Student: A phenylalanine on one of the target's helices sits amid the nanobody's loops. The target is a DUF7344 domain-containing protein from Natrialbaceae.

Target: MVNTYSRTGSYPIVEDGSGSTFDRLFTVLADQRRRYVLYYLQMTPRDVVQYDQLVTKVAEWETESDTPPTEDHLEEIELALQHHHLPRLEDYGMIDYDPRTKTIRYCDDISKQEWLEQAKTEEIGHNELQG

Starting nanobody: QVQLQESGGGLVQPGGSLRLSCAASGLISDFYLMSWYRQAPGKERELVATTMSDISATQYADSVKGRFTISRDNAKNTVSLQMNSLKPEDTAVYYCNLKEVIDDIIYSYWGQGTQVTVSS

Predicted starting complex, target first:
Amino acid sequence: MVNTYSRTGSYPIVEDGSGSTFDRLFTVLADQRRRYVLYYLQMTPRDVVQYDQLVTKVAEWETESDTPPTEDHLEEIELALQHHHLPRLEDYGMIDYDPRTKTIRYCDDISKQEWLEQAKTEEIGHNELQG
Amino acid sequence: QVQLQESGGGLVQPGGSLRLSCAASGLISDFYLMSWYRQAPGKERELVATTMSDISATQYADSVKGRFTISRDNAKNTVSLQMNSLKPEDTAVYYCNLKEVIDDIIYSYWGQGTQVTVSS
Repeated sequence: MVNTYSRTGSYPIVEDGSGSTFDRLFTVLADQRRRYVLYYLQMTPRDVVQYDQLVTKVAEWETESDTPPTEDHLEEIELALQHHHLPRLEDYGMIDYDPRTKTIRYCDDISKQEWLEQAKTEEIGHNELQG
Repeated sequence: QVQLQESGGGLVQPGGSLRLSCAASGLISDFYLMSWYRQAPGKERELVATTMSDISATQYADSVKGRFTISRDNAKNTVSLQMNSLKPEDTAVYYCNLKEVIDDIIYSYWGQGTQVTVSS
């Protein structure tokens, strides 16, 4: 469930309900690292992805193309995914994460979102075509 | 903190055109969603068109597809709605809306609205 607050003028107003389907998707897409997670899940041929492969790919997209990720950067990604992004994606119903096997299952219902495909093409499509 | 100012409303004949504009000031985030909503008398407010700040992604209500075009100027934090082939059913107050996310909380801001009237 997405927390949404509405403001009229300078005063905040809590909106009734979760807002539109756009509001939930917008919240998920607002964080670039969370966008990278979703892009990778859509690109893999299987519904299940290994956590370590996800970390590596996110690090590659966050790093200048000629420089390998530092150990501090990889650790920061791992902490953010474990404690922040994966739990939120799970709460939104976009993934199932199994911490025992370190596997992530992507939920097909969300993969039909045209907005995600547009975002992927603009943000990483050029880099992959050139790289 | 975010202030929205709409402009461009008015009276037009059926088949005419109007261009609405909305300028945002006081914006904190670089990632935001700008939308146009409308509300006719006695009806609920409905989404008309929306676009995101950093991604060229747009969506339109079915009733305006092919007639309305949303566009944005990210340098000025301004969104416009080109409304062509206007019908009496498009008569409403049009509101600009901006949403931003700060620490996973959506903040929503509304303009004061601009009247669009389509009448002979």

What surrounds it?

Tutor: That is target F26, met by binder F31, L33, K99 and V101. The binder's CDR2 reaches target F22, W115 and E122, and its CDR3 reaches R34 and R88. Numbering is sequential along each chain. All structures and binding effects here are computed, not measured.

Student: How would the binder mutations Y32L, T58V and I106W change the interaction?

Tutor: They likely wouldn't change it. Positions 32 and 58 only graze the target either way. W106 keeps target D23, reaches E15 and hydrogen-bonds to T27, but the binder shifts and loses contacts with target W115, perhaps cancelling any gain. The starting design remains the running best.

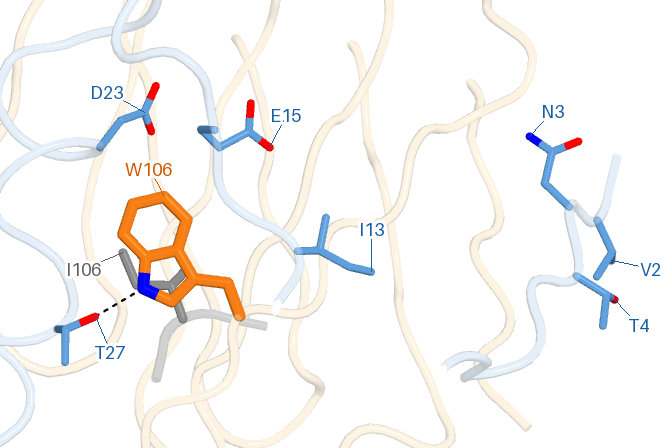
I106W near target E15, D23 and T27, with the old side chain gray, the new one orange and target residues blue. The close-ups each come from a single predicted structure, whose polar contacts are dashed; some don't hold up in repeat predictions, and the text doesn't count them.

Student: Could D104Y boost binding?

Tutor: No, predicted binding stays level. In CDR3, D104 forms salt bridges with target R34 and R88. Tyrosine lies against both and T27, hydrogen-bonding to R34, apparently an even trade. The aspartate stays.

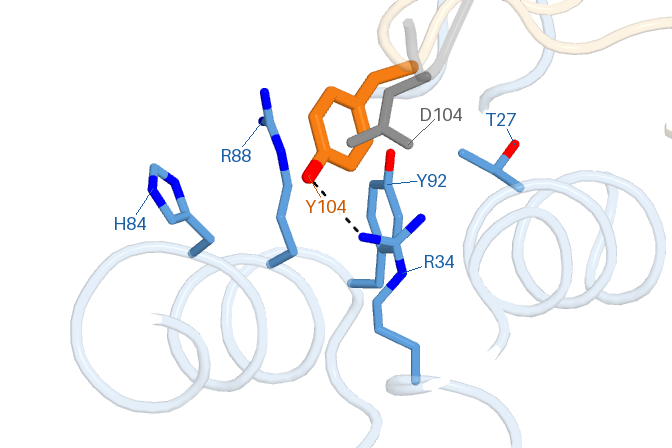
D104Y beside target T27, R34 and R88.

Student: How would you describe the impact of L33E with I106R?

Tutor: Negative, most likely, so neither is kept. Binder L33 rested on target F26, and I106 on D23 and T27; the variant has no reliable pose. A charge against the F26 ring may be costly, but either mutation could be responsible.

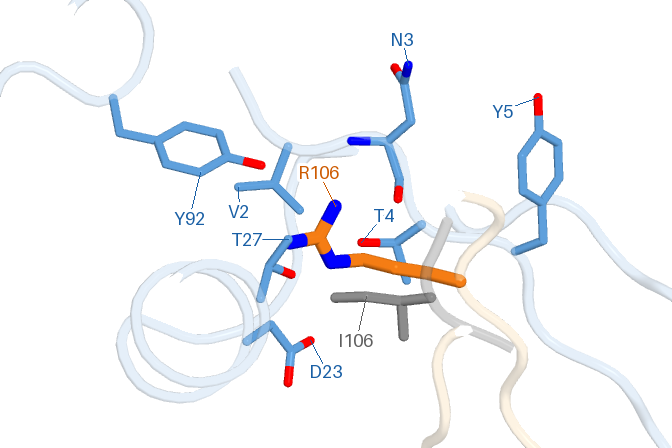
I106R near target D23 and T27, with the variant laid onto the earlier design's pose.

Student: What would L33F do to the interaction?

Tutor: Probably nothing overall, and it is dropped. This CDR1 residue still meets target F26, and binder L47 gains F22, but binder F31 and V101 lose F26. The larger ring may simply displace its neighbors.

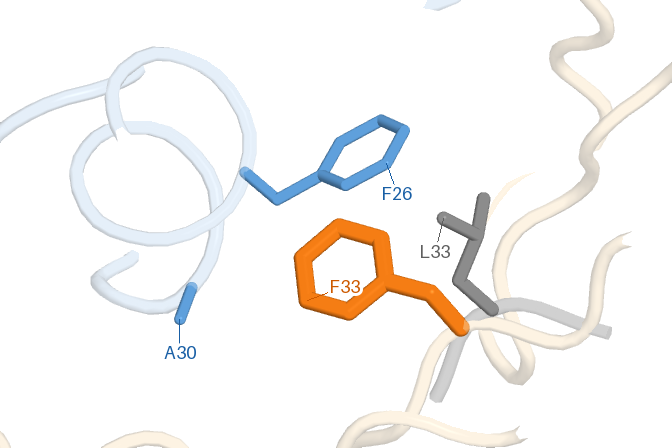
L33F with target F26 and A30.

Student: Could L33M with A57L strengthen binding?

Tutor: Yes, it likely does, making this the running best. M33 spans target F22 and F26, where leucine reached only F26. In CDR2, L57 keeps target W115 and trades Q118 for F22. The binder shifts, with its M52 also moving from W115 to F22. Greasy side chains gathering on that ring plausibly help, though neither mutation is tested alone.

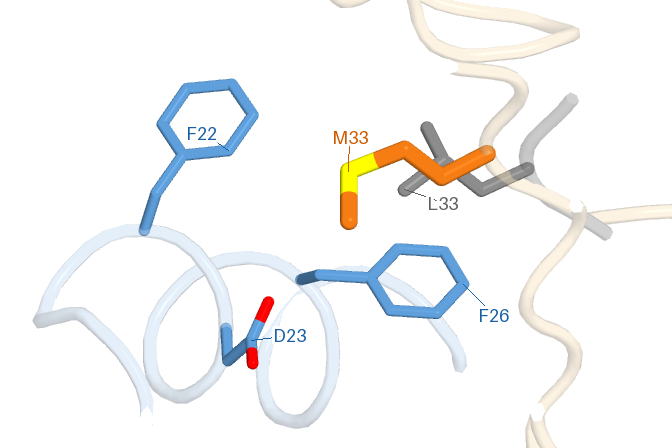
L33M with target F22, D23 and F26.

Student: What is the impact of I55L?

Tutor: Negligible, most likely, so isoleucine stays. I55 sits against target L29 and A119, whereas leucine only skims R35, A119 and E122. CDR2 slides from target F22 toward W115, seemingly exchanging one hydrophobic contact for another.

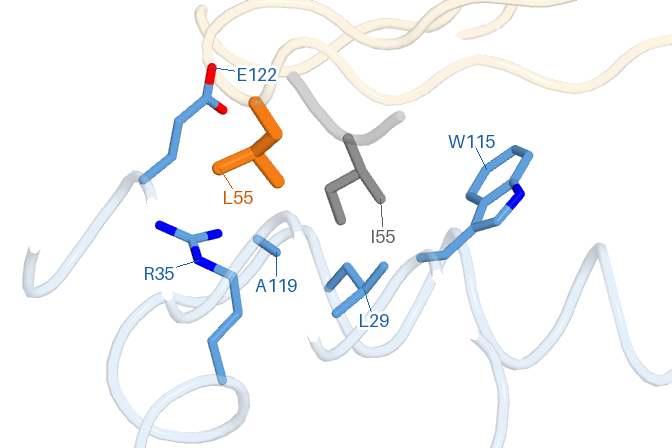
I55L among target L29, R35, A119 and E122.

Student: How would Y32H, T50I and Y109F change things?

Tutor: Predicted binding would hold steady, and none is carried forward. H32 still just brushes target F26, and I50 meets F22 as threonine did. F109 finds target P12 where tyrosine had no stable partner, but binder M33, M52 and L57 slip off F22.

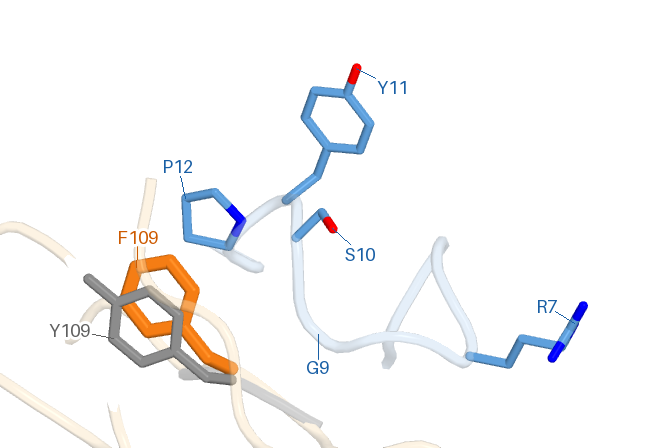
Y109F near target S10, Y11 and P12.

Student: Could M33N, I106D and S108L improve binding?

Tutor: No, they likely reduce it sharply and are discarded. No dependable pose emerges. Asparagine removes the methionine covering target F22 and F26, and aspartate puts a negative charge where I106 touched target D23. Both could hurt, as could leucine replacing a serine that grazed target Y5, R7 and E15.

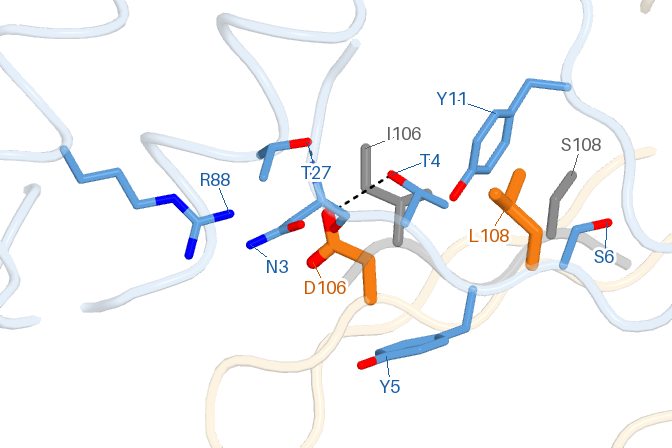
I106D and S108L near target N3, T4, Y5 and S6.

Student: How would you describe the effect of K99Y with I105V?

Tutor: Negative, most likely, so the running best stands. Y99 still lies on target F26, but a hydrogen bond replaces lysine's salt bridge to D23. V105 loses isoleucine's faint touch on target Y5, and CDR2 partly leaves F22. The lost charge pairing is one possible cause.

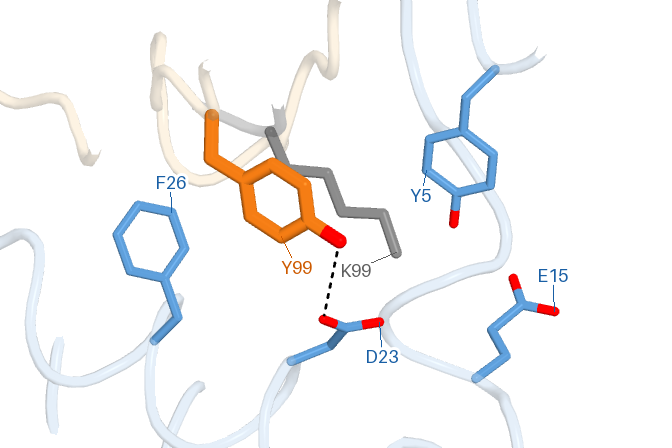
K99Y beside target D23 and F26.

Student: How would I105L with I106F alter the interaction?

Tutor: The prediction is a much weaker one, and both are dropped. These CDR3 isoleucines lay by target Y5 and D23, and the variant finds no trustworthy pose. The contacts don't explain why, and bulk alone seems insufficient, since the step with W106 was tolerated.

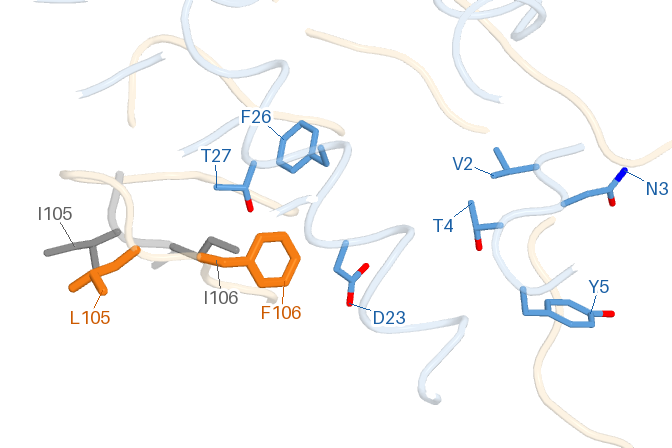
I106F and I105L near target Y5, D23 and F26.

Student: Could D54W boost binding?

Tutor: Yes, predicted binding rises greatly, and this becomes the running best. In CDR2, aspartate hovered by target E122, a like charge. Tryptophan lies against target R35, A119 and E123, while binder L57 gains L25. The broad ring probably covers the alanine and the nonpolar stems of its charged neighbors, and removing an acid may ease repulsion.

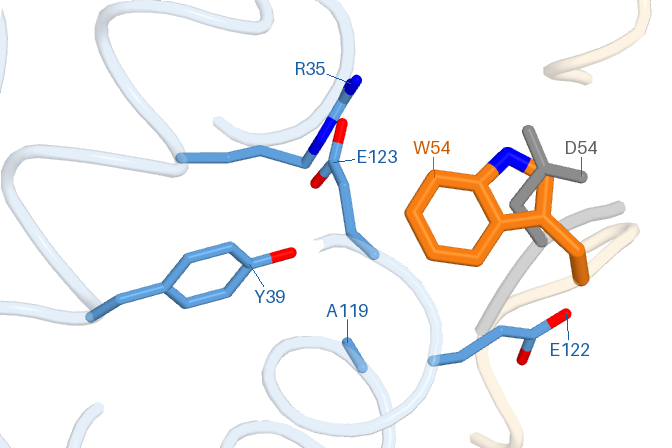
D54W among target R35, A119, E122 and E123.

Student: What is the impact of W54L, V101F and Y109D?

Tutor: Negative, most likely, so none stays. L54 only skims target R35 and E122. F101 keeps valine's contacts with target F26, T27 and A30 and adds V2. D109 turns a contact with target R7 into a salt bridge and adds backbone hydrogen bonds, but binder D104 loses its bridge to R34. Giving up the tryptophan may outweigh those gains.

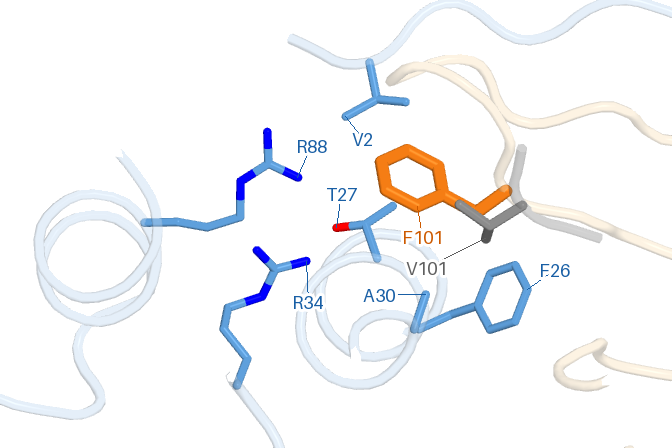
V101F with target V2, F26, T27 and A30.

Student: How would S29V, I106Q and S108A change the interaction?

Tutor: They would strengthen it in the predictions, giving a new running best. Position 29 has no lasting target contact before or after. CDR3 already pairs backbone to backbone with the target's N-terminal stretch, and A108, like serine, bonds this way to Y5 and R7. Q106 retains isoleucine's contacts with target T4, F26 and Y5, loses V2 and N3, and adds hydrogen bonds to T27 and the D23 backbone. Binder W54 and S56 also bond to target Q118. This step alone can't divide the credit.

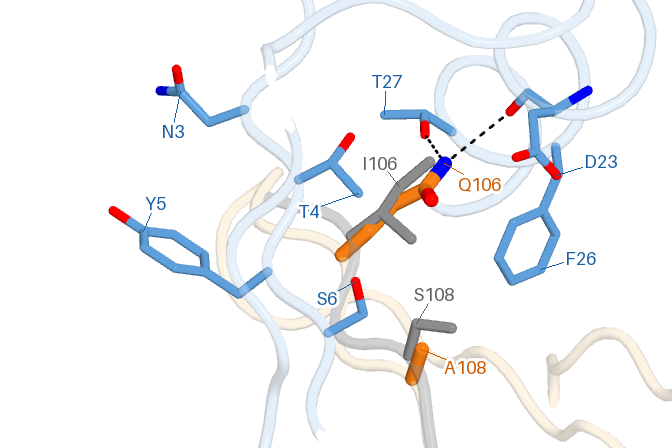
I106Q and S108A near target T4, Y5, S6, D23, F26 and T27.

Student: Could Q106L with A108S raise affinity?

Tutor: No, it likely falls steeply, and the pair is rejected. The backbone pairing survives at both positions, but leucine cannot make glutamine's side-chain hydrogen bonds to target D23 and T27. The binder shifts, and its W54 loses target Q118 and E122.

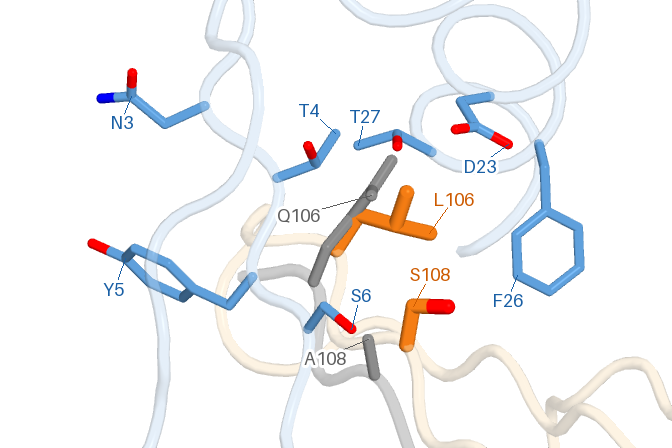
Q106L and A108S near target Y5, S6, D23 and T27.

Student: And the impact of A108S alone?

Tutor: Negative, most likely, so alanine stays. Here serine loses hold of target Y5, S6 and R7, and CDR2 loses its bonds to Q118 as the pose moves. Serine pairs with that stretch in other variants, so the cause is unclear. The drop is smaller than with Q106L included, suggesting that glutamine contributes too.

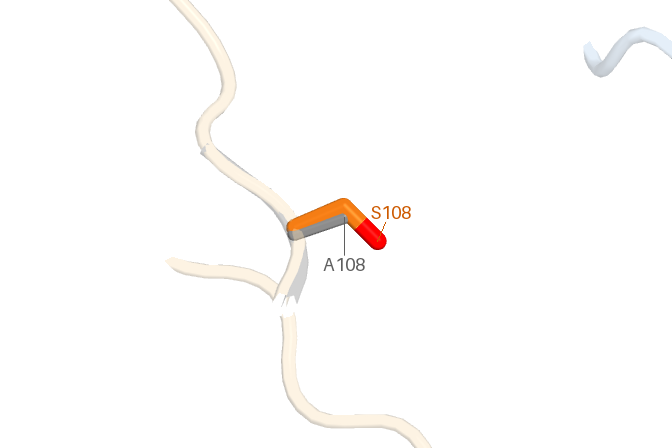
A108S with the old binder laid onto the new pose and no target residue close enough to draw.

Student: How would F31I, T50Y and T58L change the interaction?

Tutor: They are predicted to weaken it greatly, and none is kept. F31 touched target F26, L29 and A30, but isoleucine reaches only A30. Y50 still meets target F22, while L58 loses threonine's light touch there. The binder shifts, W54 taking M52's place on target F26 and L29. Losing the CDR1 ring may matter, as may crowding by tyrosine.

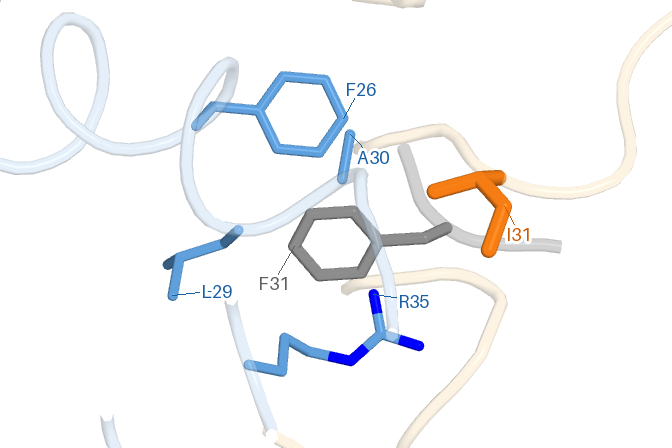
F31I beside target F26, L29 and A30.

Student: Which design comes out best overall?

Tutor: The one carrying S29V, L33M, D54W, A57L, I106Q and S108A. It has a confidently modelled interface and far stronger predicted binding than the start.

Final nanobody: QVQLQESGGGLVQPGGSLRLSCAASGLIVDFYMMSWYRQAPGKERELVATTMSWISLTQYADSVKGRFTISRDNAKNTVSLQMNSLKPEDTAVYYCNLKEVIDDIQYAYWGQGTQVTVSS

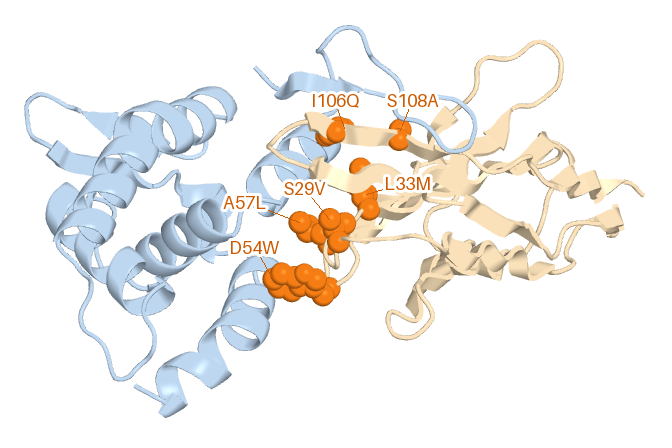
The whole final complex, with the target pale blue, the binder pale orange and side chains that differ from the start as orange spheres.

Student: So what does this target want from a binder?

Tutor: The predictions favor hydrophobic cover over target F22, F26, L29 and A30, supplied by binder F31, M33, M52, I55, L57 and V101. They favor a broad aromatic ring at binder 54, against target R35, A119 and E123.

In CDR3, they favor glutamine at 106 to hydrogen-bond with the target's helix, and small alanine at 108, where the backbone pairs with target Y5 and R7. Binder K99 complements target D23, while R34 and R88 accept either aspartate or tyrosine at binder 104.

Serine at 108 is disfavored. Judging from combined mutations, it also seems best to avoid polar residues at 33, charges or leucine at 106, and smaller side chains at 31 or 54.